# A helical minibinder for the glycine--tRNA ligase beta subunit

The binder covers a mostly helical face of the glycine--tRNA ligase beta subunit from Gammaproteobacteria, possibly a single domain of that protein. Nonpolar side chains run along this face, with charged ones at its margins. All structures and changes in binding described here are computational predictions, unconfirmed by measurement.

Target sequence: MLICAQIETGAEANLHAAIAAASSTITPLLATRSYVDVLKHLADLRAPVDAFFEGVMVMVDDTAKRRNRLSLLAQLRRMFLEVADISLLHNVA

Starting binder, 65 residues: QAEYEREVALYIRDRRRILEESGGSPEENEEILRNLLSILSRASRVLYEDRLEREAAEEEGGSNQ

This is the structural model for those sequences.
């Protein structure tokens, strides 16, 4: 039986959930080209991200913890960059 | 390396344009951009630092300059 405190902290779990919720929220907004609303929802991730960086060490010796935390940050970055790809479709160079 | 910093800067520039074209409050727009910048740059920096650590470990015997 794994103990959550060793693999996932409260702030880490909160960030994971916030990323999933934001992804679900922005998907239909991107489909309707509601970019300002998308940006507002992404910006609202600031608080759980701040709590994550204040309470969670990413570059730790425990390989499983480090990999999971890096994966969360990679998912977050990918979600942000997906919006960038769509805005290039506006031919705004 | 400098690629992620440039990528973040271009991201923020493009998002600023989107917000300005929508006619929002400059004060609200800057707060949104500040939050986006903080989130994306911090995530990108940690991912970049992880890559550098792995590359430095691989090159410890050959390229340490």
């Amino acid at each position: 039986m794994l103990i959550c405190a060793q693999i996932e902290t409260g702030a880490e779990a909160n960030l994971h959930a916030a990323i999933a919720a934001a992804s679900s929220t922005i998907t239909p907004l991107l489909a309707t080209r509601s970019y300002v609303d998308v940006l507002k929802h992404l910006a609202d991730l600031r608080a759980p991200v701040d709590a994550f960086f204040e309470g969670v060490m990413v570059m730790v010796d425990d390989t499983a913890k480090r990999r999971n935390r890096l994966s969360l940050l990679a998912q977050l970055r990918r979600m942000f960059l997906e919006v960038a790809d769509i805005s290039l479709l506006h031919n705004v160079a | 390396q400098a690629e992620y910093e440039r990528e973040v800067a271009l991201y923020i520039r493009d998002r600023r344009r989107i917000l300005e074209e929508s006619g929002g409050s400059p004060e609200e727009n800057e707060e949104i951009l500040r939050n986006l910048l903080s989130i994306l740059s911090r995530a990108s920096r940690v991912l970049y630092e992880d890559r550098l650590e792995r590359e430095a470990a691989e090159e410890e015997g050959g390229s340490n300059q």

The binder's second helix lays I32, L36, I39, L40, A43, V46 and L47 along the target, while its first helix adds E7, Y11, R15 and L19 alongside. Each design makes two replacements in the incumbent, the best binder so far, and is compared with it.

## Design 1: L36->F and A43->E

L36->F with A43->E gives a much poorer predicted binder. The phenylalanine keeps the leucine's partners, target L39, L42, A43 and F80. The glutamate leaves target L73 for L76 and R77, hydrogen-bonding to the R77 backbone, and binder I39, L40 and L47 each lose a contact. A charge in this largely nonpolar site may be costly, as may the ring's bulk.

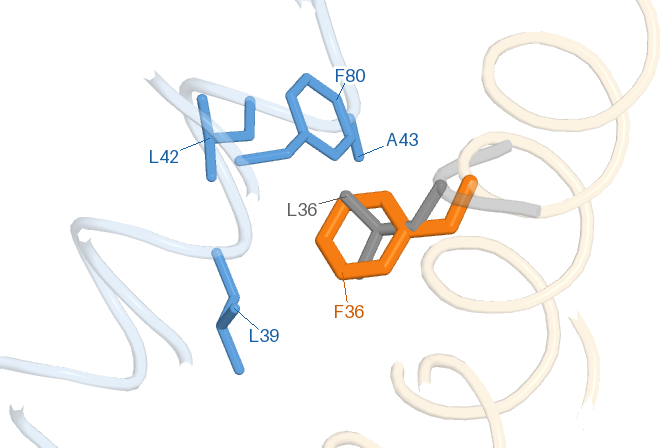
L36->F beside target L39, L42, A43 and F80, with the old side chain gray, the new one orange and target residues blue. Each close-up shows one of several predicted models, with close polar atoms joined by dashes; a bond that most other predictions lack is treated as absent in the text.

## Design 2: I32->Y and L36->Y

I32->Y and L36->Y together bring a large predicted loss. Y32 adds target A43 to its contacts with L39 and K40, while Y36 gives up target A43 and hydrogen-bonds to the F80 backbone. On the first helix, binder Y11 loses target F80 and binder R15 loses target L39, suggesting that the two rings disturb how the helices sit.

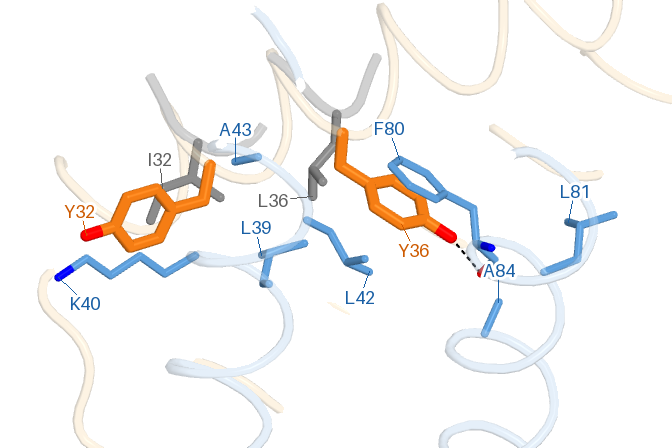
I32->Y and L36->Y among target L39, K40, L42, A43 and F80.

## Design 3: R17->L and S44->D

The pair R17->L and S44->D is computed to be strongly unfavorable. Position 17, on the first helix, has no steady target contact either way. S44 only grazes target R77, whereas the aspartate forms a salt bridge with it. However, binder E7 loses its own bridge to R77 and binder L40 loses contact too, so the aspartate may simply compete for an arginine already in use.

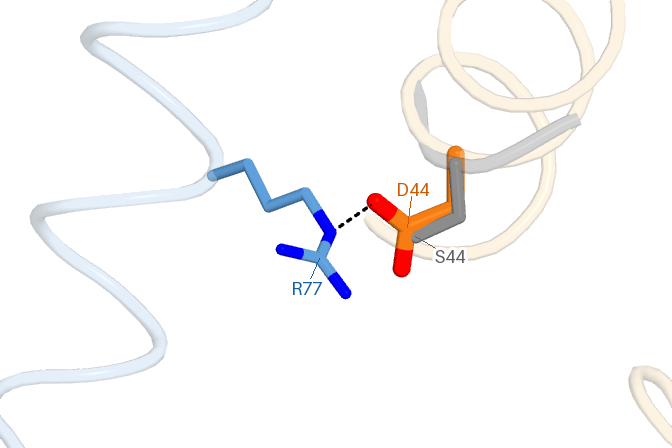
S44->D next to target R77.

## Design 4: Y11->F and G24->T

With Y11->F and G24->T, the design is a better predicted binder. F11 lies against target F80 and A84 as the tyrosine does, and shedding the hydroxyl may suit these nonpolar neighbors. T24, in the loop between the helices, adds a light touch on target V36. The contacts do not tell us which matters more. Both are carried forward in the new incumbent.

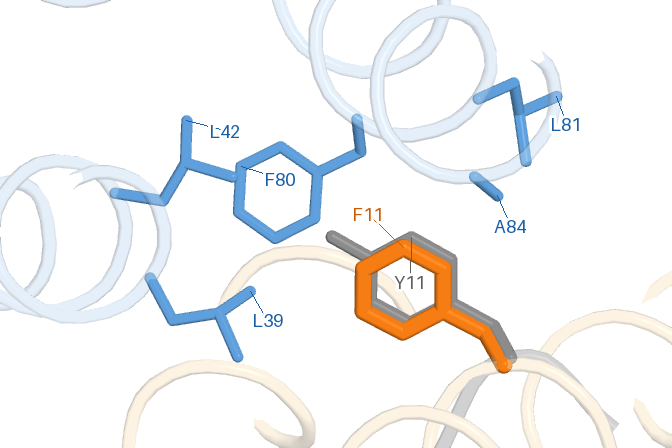
Y11->F near target L39, F80, L81 and A84.

## Design 5: T24->G and S44->Y

Combining T24->G with S44->Y underperforms in silico. Restoring the glycine removes the loop's touch on target V36. The tyrosine rests against target R77, but binder L40 again loses that residue. Either change could account for the result, and the incumbent keeps T24 and S44.

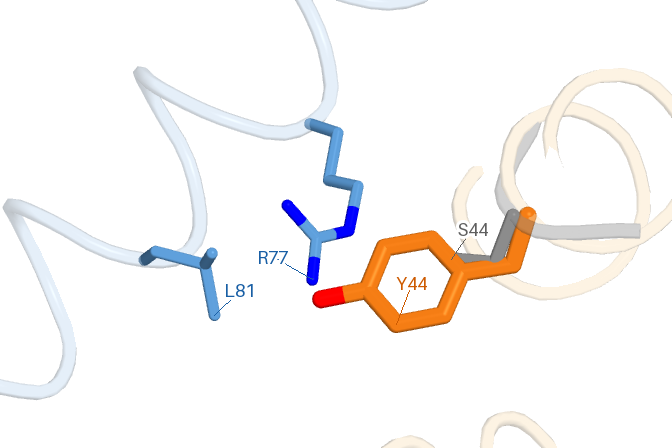
S44->Y with target R77 and L81.

## Design 6: E28->L and D50->L

E28->L and D50->L leave predicted binding about the same. At opposite ends of the binder's contact strip, they remove salt bridges to target K40 and R66, respectively. L28 only brushes K40, and L50 keeps target L70 but not M59. These peripheral bridges seem dispensable, perhaps because water competes for exposed charges. The incumbent stays.

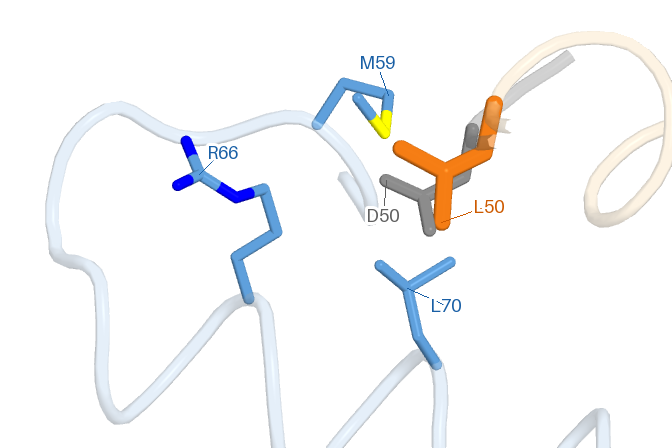
D50->L near target M59, R66 and L70.

## Design 7: I39->L and E53->L

A predicted loss follows I39->L and E53->L. Binder I39 sits centrally, among target A43, L45, R46, V49, L76 and F80, and leucine retains all but L76. Farther along the helix, L53 trades a salt bridge with target R66 for a glancing contact with M59. The cost could lie in leucine's different branching at 39, in the lost bridge, or in both.

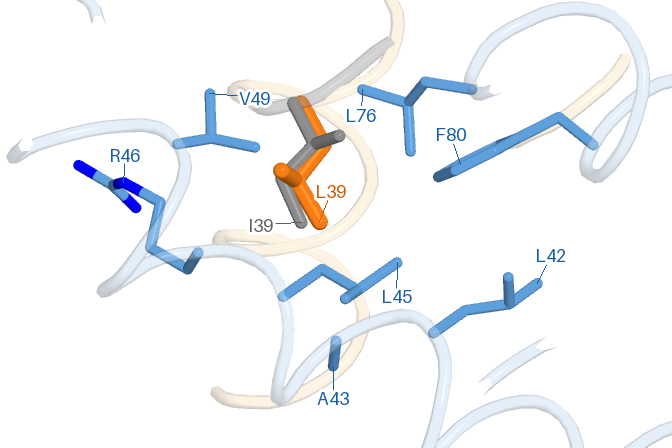
I39->L surrounded by target A43, L45, R46, V49, L76 and F80.

## Design 8: L19->F and S44->W

L19->F plus S44->W underperforms badly in silico. F19 meets the same target residues as the leucine, V36 and L39. The tryptophan spreads over target R77, F80 and L81, while binder L40 loses R77 and binder A43 loses L73. I suspect that its new contacts come at the expense of the helix's close fit.

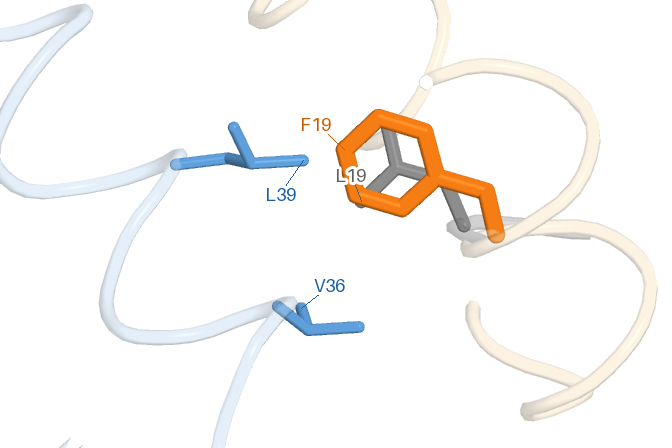
L19->F beside target V36 and L39.

## Design 9: S38->I and I39->K

S38->I with I39->K is computed to be highly unfavorable. The complex cannot be modelled reliably, so the new contacts are unknown. In the incumbent, S38 hydrogen-bonds to target R46, which an isoleucine side chain cannot do. Lysine at 39 would bring a positive charge into a mostly nonpolar pocket beside that same arginine, a likely liability.

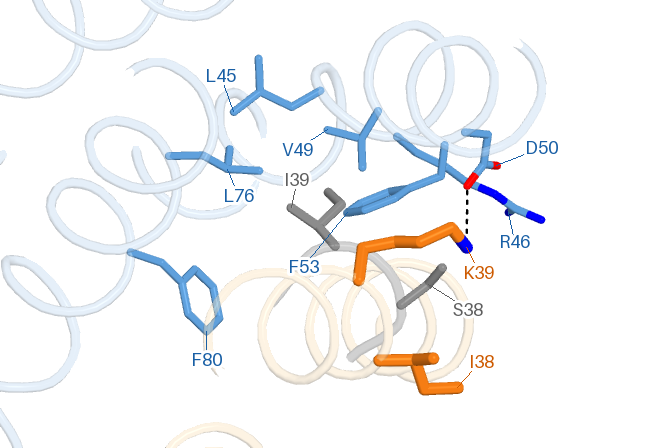
S38->I and I39->K with target L45, R46, V49, L76 and F80.

## Design 10: S38->N and A43->F

S38->N and A43->F make a poorer predicted binder. The asparagine preserves the hydrogen bond to target R46. The phenylalanine reaches beyond target L73 to L76, R77 and F80, but binder I39 loses L76 and binder L40 loses R77. The ring appears to displace its neighbors from surface they already cover.

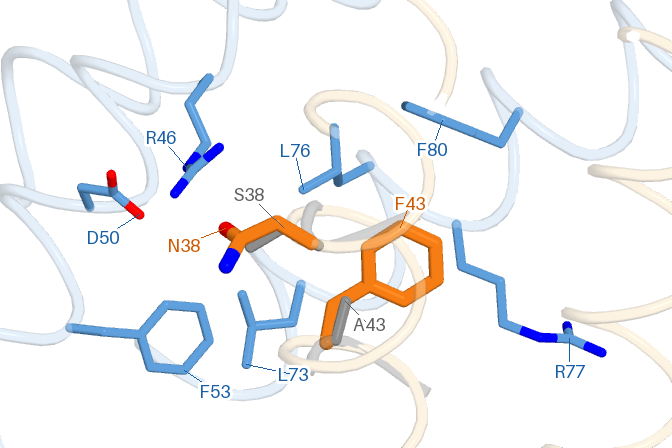
S38->N and A43->F near target R46, L73, L76, R77 and F80.

## Design 11: L36->Q and G61->E

The predicted loss from L36->Q and G61->E is large. Position 61, near the binder's C terminus, makes no steady contact before or after. Q36 hydrogen-bonds to the backbone of target L39 and keeps A43 and F80, but loses the nonpolar contacts with L39 and L42. One hydrogen bond probably cannot repay placing an amide in so greasy a site.

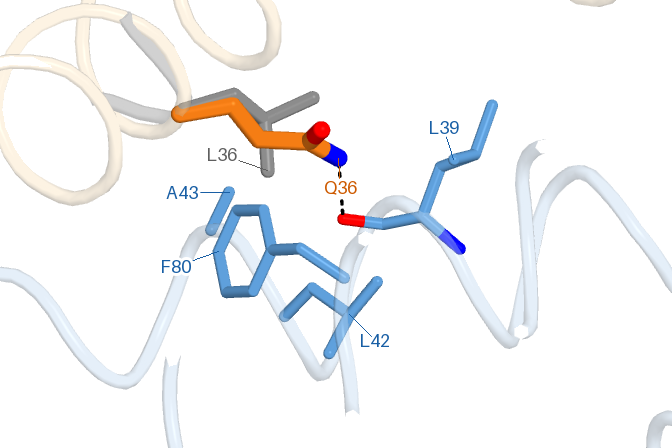
L36->Q among target L39, L42, A43 and F80.

## Design 12: R15->I and D50->I

R15->I with D50->I is computed to be roughly neutral. I15 still touches target L39 and A84, without the arginine's hydrogen bond to S87. I50 keeps target M59 and L70, without the bridge to R66. Neither polar interaction looks essential, though small gains and losses elsewhere may offset one another. Neither replacement is retained.

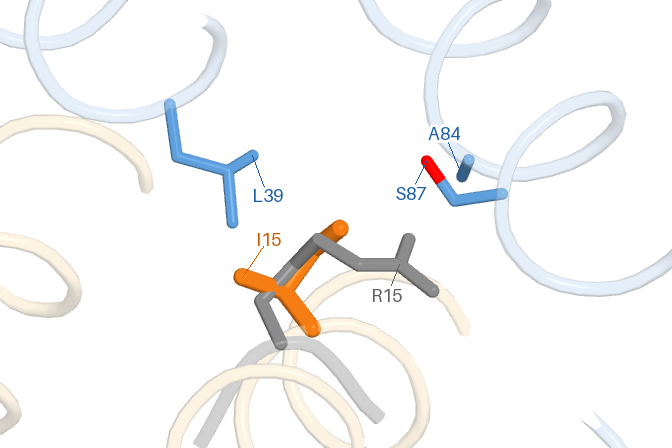
R15->I near target L39, A84 and S87.

## Design 13: F11->L and L47->V

F11->L and L47->V yield a far poorer predicted binder. L11 loses target F80, touching L81 and A84 instead. Binder L47 spans target L70, L73, A74 and R77, whereas the shorter valine reaches only L73 and A74. Both replacements remove nonpolar bulk, so underfilling the interface is a plausible explanation.

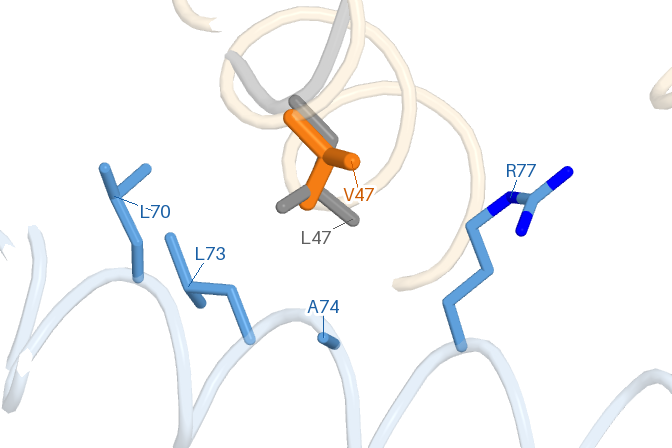
L47->V facing target L70, L73, A74 and R77.

## Design 14: L40->F and S44->P

Together, L40->F and S44->P are computed to be very unfavorable. F40 keeps target R77 and F80 and adds L81, and P44 also touches R77. The contacts offer no clear reason for the loss. Proline, lacking a backbone amide hydrogen, may destabilize the middle of this helix, and the ring could be too large.

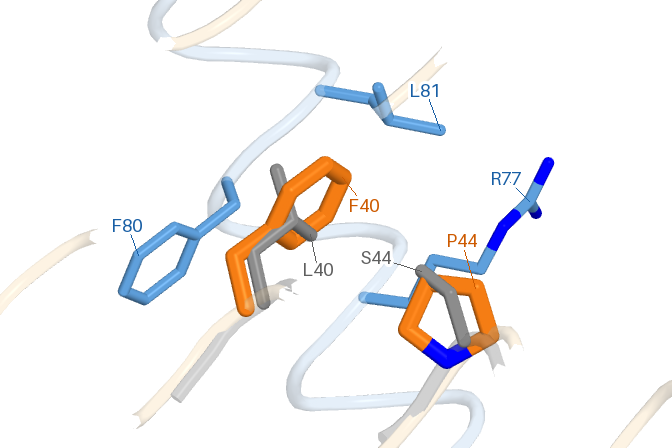
L40->F and S44->P beside target R77, F80 and L81.

## Design 15: R42->T and A43->L

R42->T with A43->L brings a predicted loss. T42 keeps target F53 but gives up the salt bridge with target D50. L43 extends to target L76 and R77, and binder I39 and L40 lose those respective contacts, just as with phenylalanine. The repetition suggests little spare room at 43, although the missing bridge may also count.

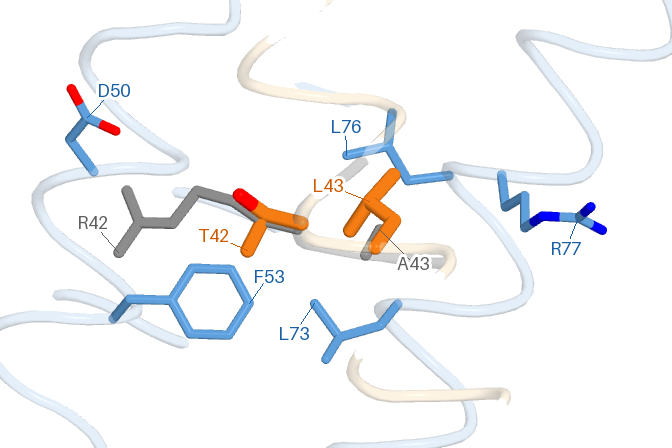
R42->T and A43->L with target D50, F53, L73, L76 and R77.

## Design 16: I39->M and V46->T

Predicted binding hardly moves with I39->M and V46->T, and the incumbent stands. T46 holds target V58 and L73 but loses F53. Methionine keeps the isoleucine's partners except target L76, exactly as leucine does in design 7, so losing that contact alone is unlikely to explain the earlier result. The pocket seems to accept a flexible nonpolar chain.

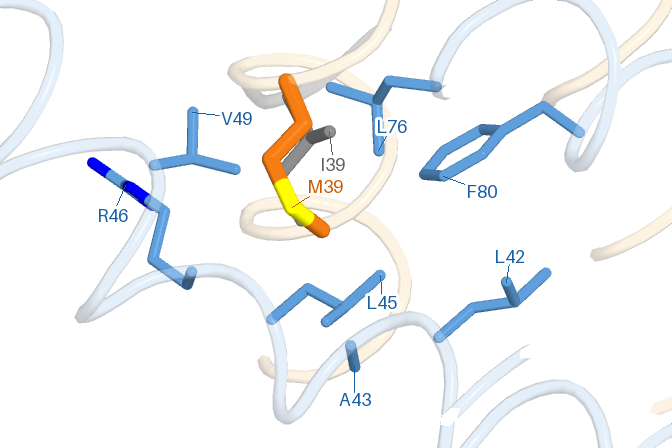
I39->M amid target A43, L45, R46, V49, L76 and F80.

## Design 17: Q1->S and R15->Q

Q1->S with R15->Q outperforms the incumbent in silico. The N-terminal residue makes no steady target contact in either form. Q15 keeps target L39 while losing A84 and the hydrogen bond to S87. Fewer contacts do not explain a gain, and the credit cannot be divided. Both replacements are carried forward in the new incumbent.

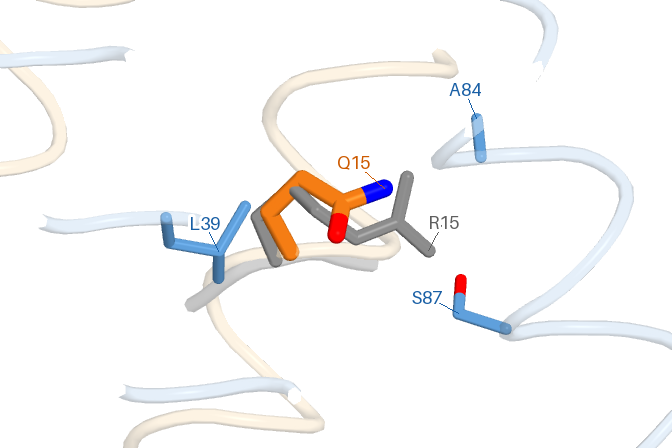
R15->Q near target L39, A84 and S87.

## Design 18: L40->P and E53->V

L40->P and E53->V produce a steep predicted loss. P40 retains target F80 but not R77, and V53 loses the glutamate's faint contact with target M59. Binder E7 and I39 also lose target L81 and A43, respectively. The likelier cause is proline distorting the center of the main binding helix.

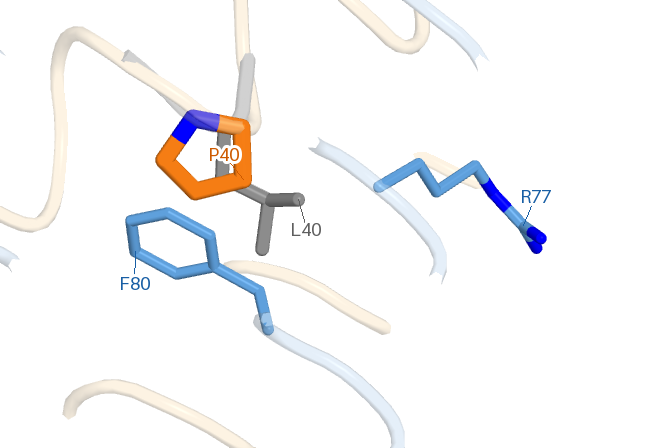
L40->P beside target R77 and F80.

## Design 19: L36->Y and R42->W

L36->Y paired with R42->W is a poorer predicted binder. Y36 again exchanges target A43 for a hydrogen bond to the F80 backbone. W42 touches target V49 and F53 and removes a positive charge near R46, but forfeits the bridge to target D50. Binder F11 loses target F80 and binder E7 loses its bridge to R77, suggesting that the tyrosine again disturbs the first helix.

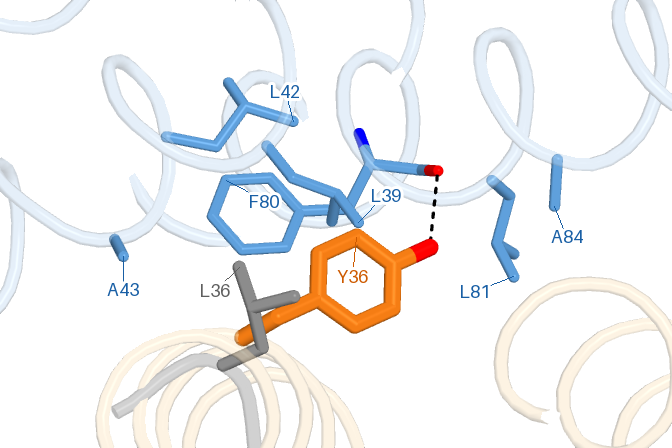
L36->Y among target L39, L42, A43, F80 and A84.

## What this target wants

The best binder overall is design 17, which carries Q1->S, Y11->F, R15->Q and G24->T. It outperforms the start in silico, and its interface is modelled with confidence.

Final binder: SAEYEREVALFIRDQRRILEESGTSPEENEEILRNLLSILSRASRVLYEDRLEREAAEEEGGSNQ

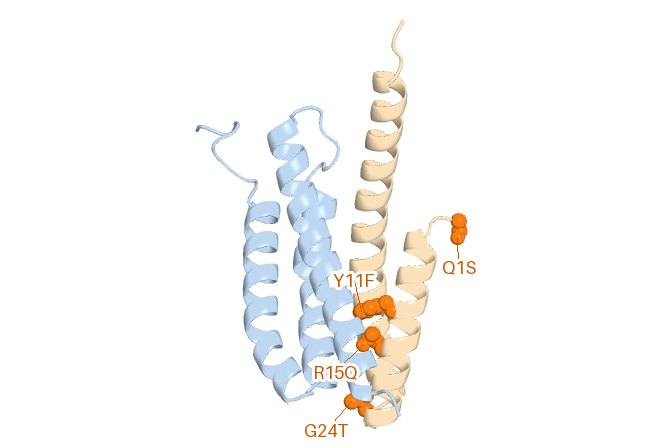
The whole final complex, with the target pale blue, the binder pale orange and side chains that differ from the start as orange spheres.

Because the replacements come in pairs, preferences at single positions remain inferences. The predictions favor a closely fitted aliphatic stripe on the binder's second helix: I32 and L36 against target L39, isoleucine or methionine at 39 by target L45, V49 and F80, L40 against target R77 and F80, and a full-length L47 reaching target L70. They favor small residues at binder 43 and 44, and phenylalanine at 11 against target F80 and A84.

Around that core, the best model keeps binder E7 paired with target R77, binder R42 with target D50, and binder N35 and S38 hydrogen-bonded to target R46. Binder positions 15, 28 and 50 appear more permissive, with glutamine at 15 and threonine at 24 in the favored sequence.

The predictions argue against aromatic or polar residues at binder 36, charge at 39 or 43, extra bulk at 43 or 44, and proline within the binding helix. A new contact seems to be worth little here when it displaces one that a neighbor already makes.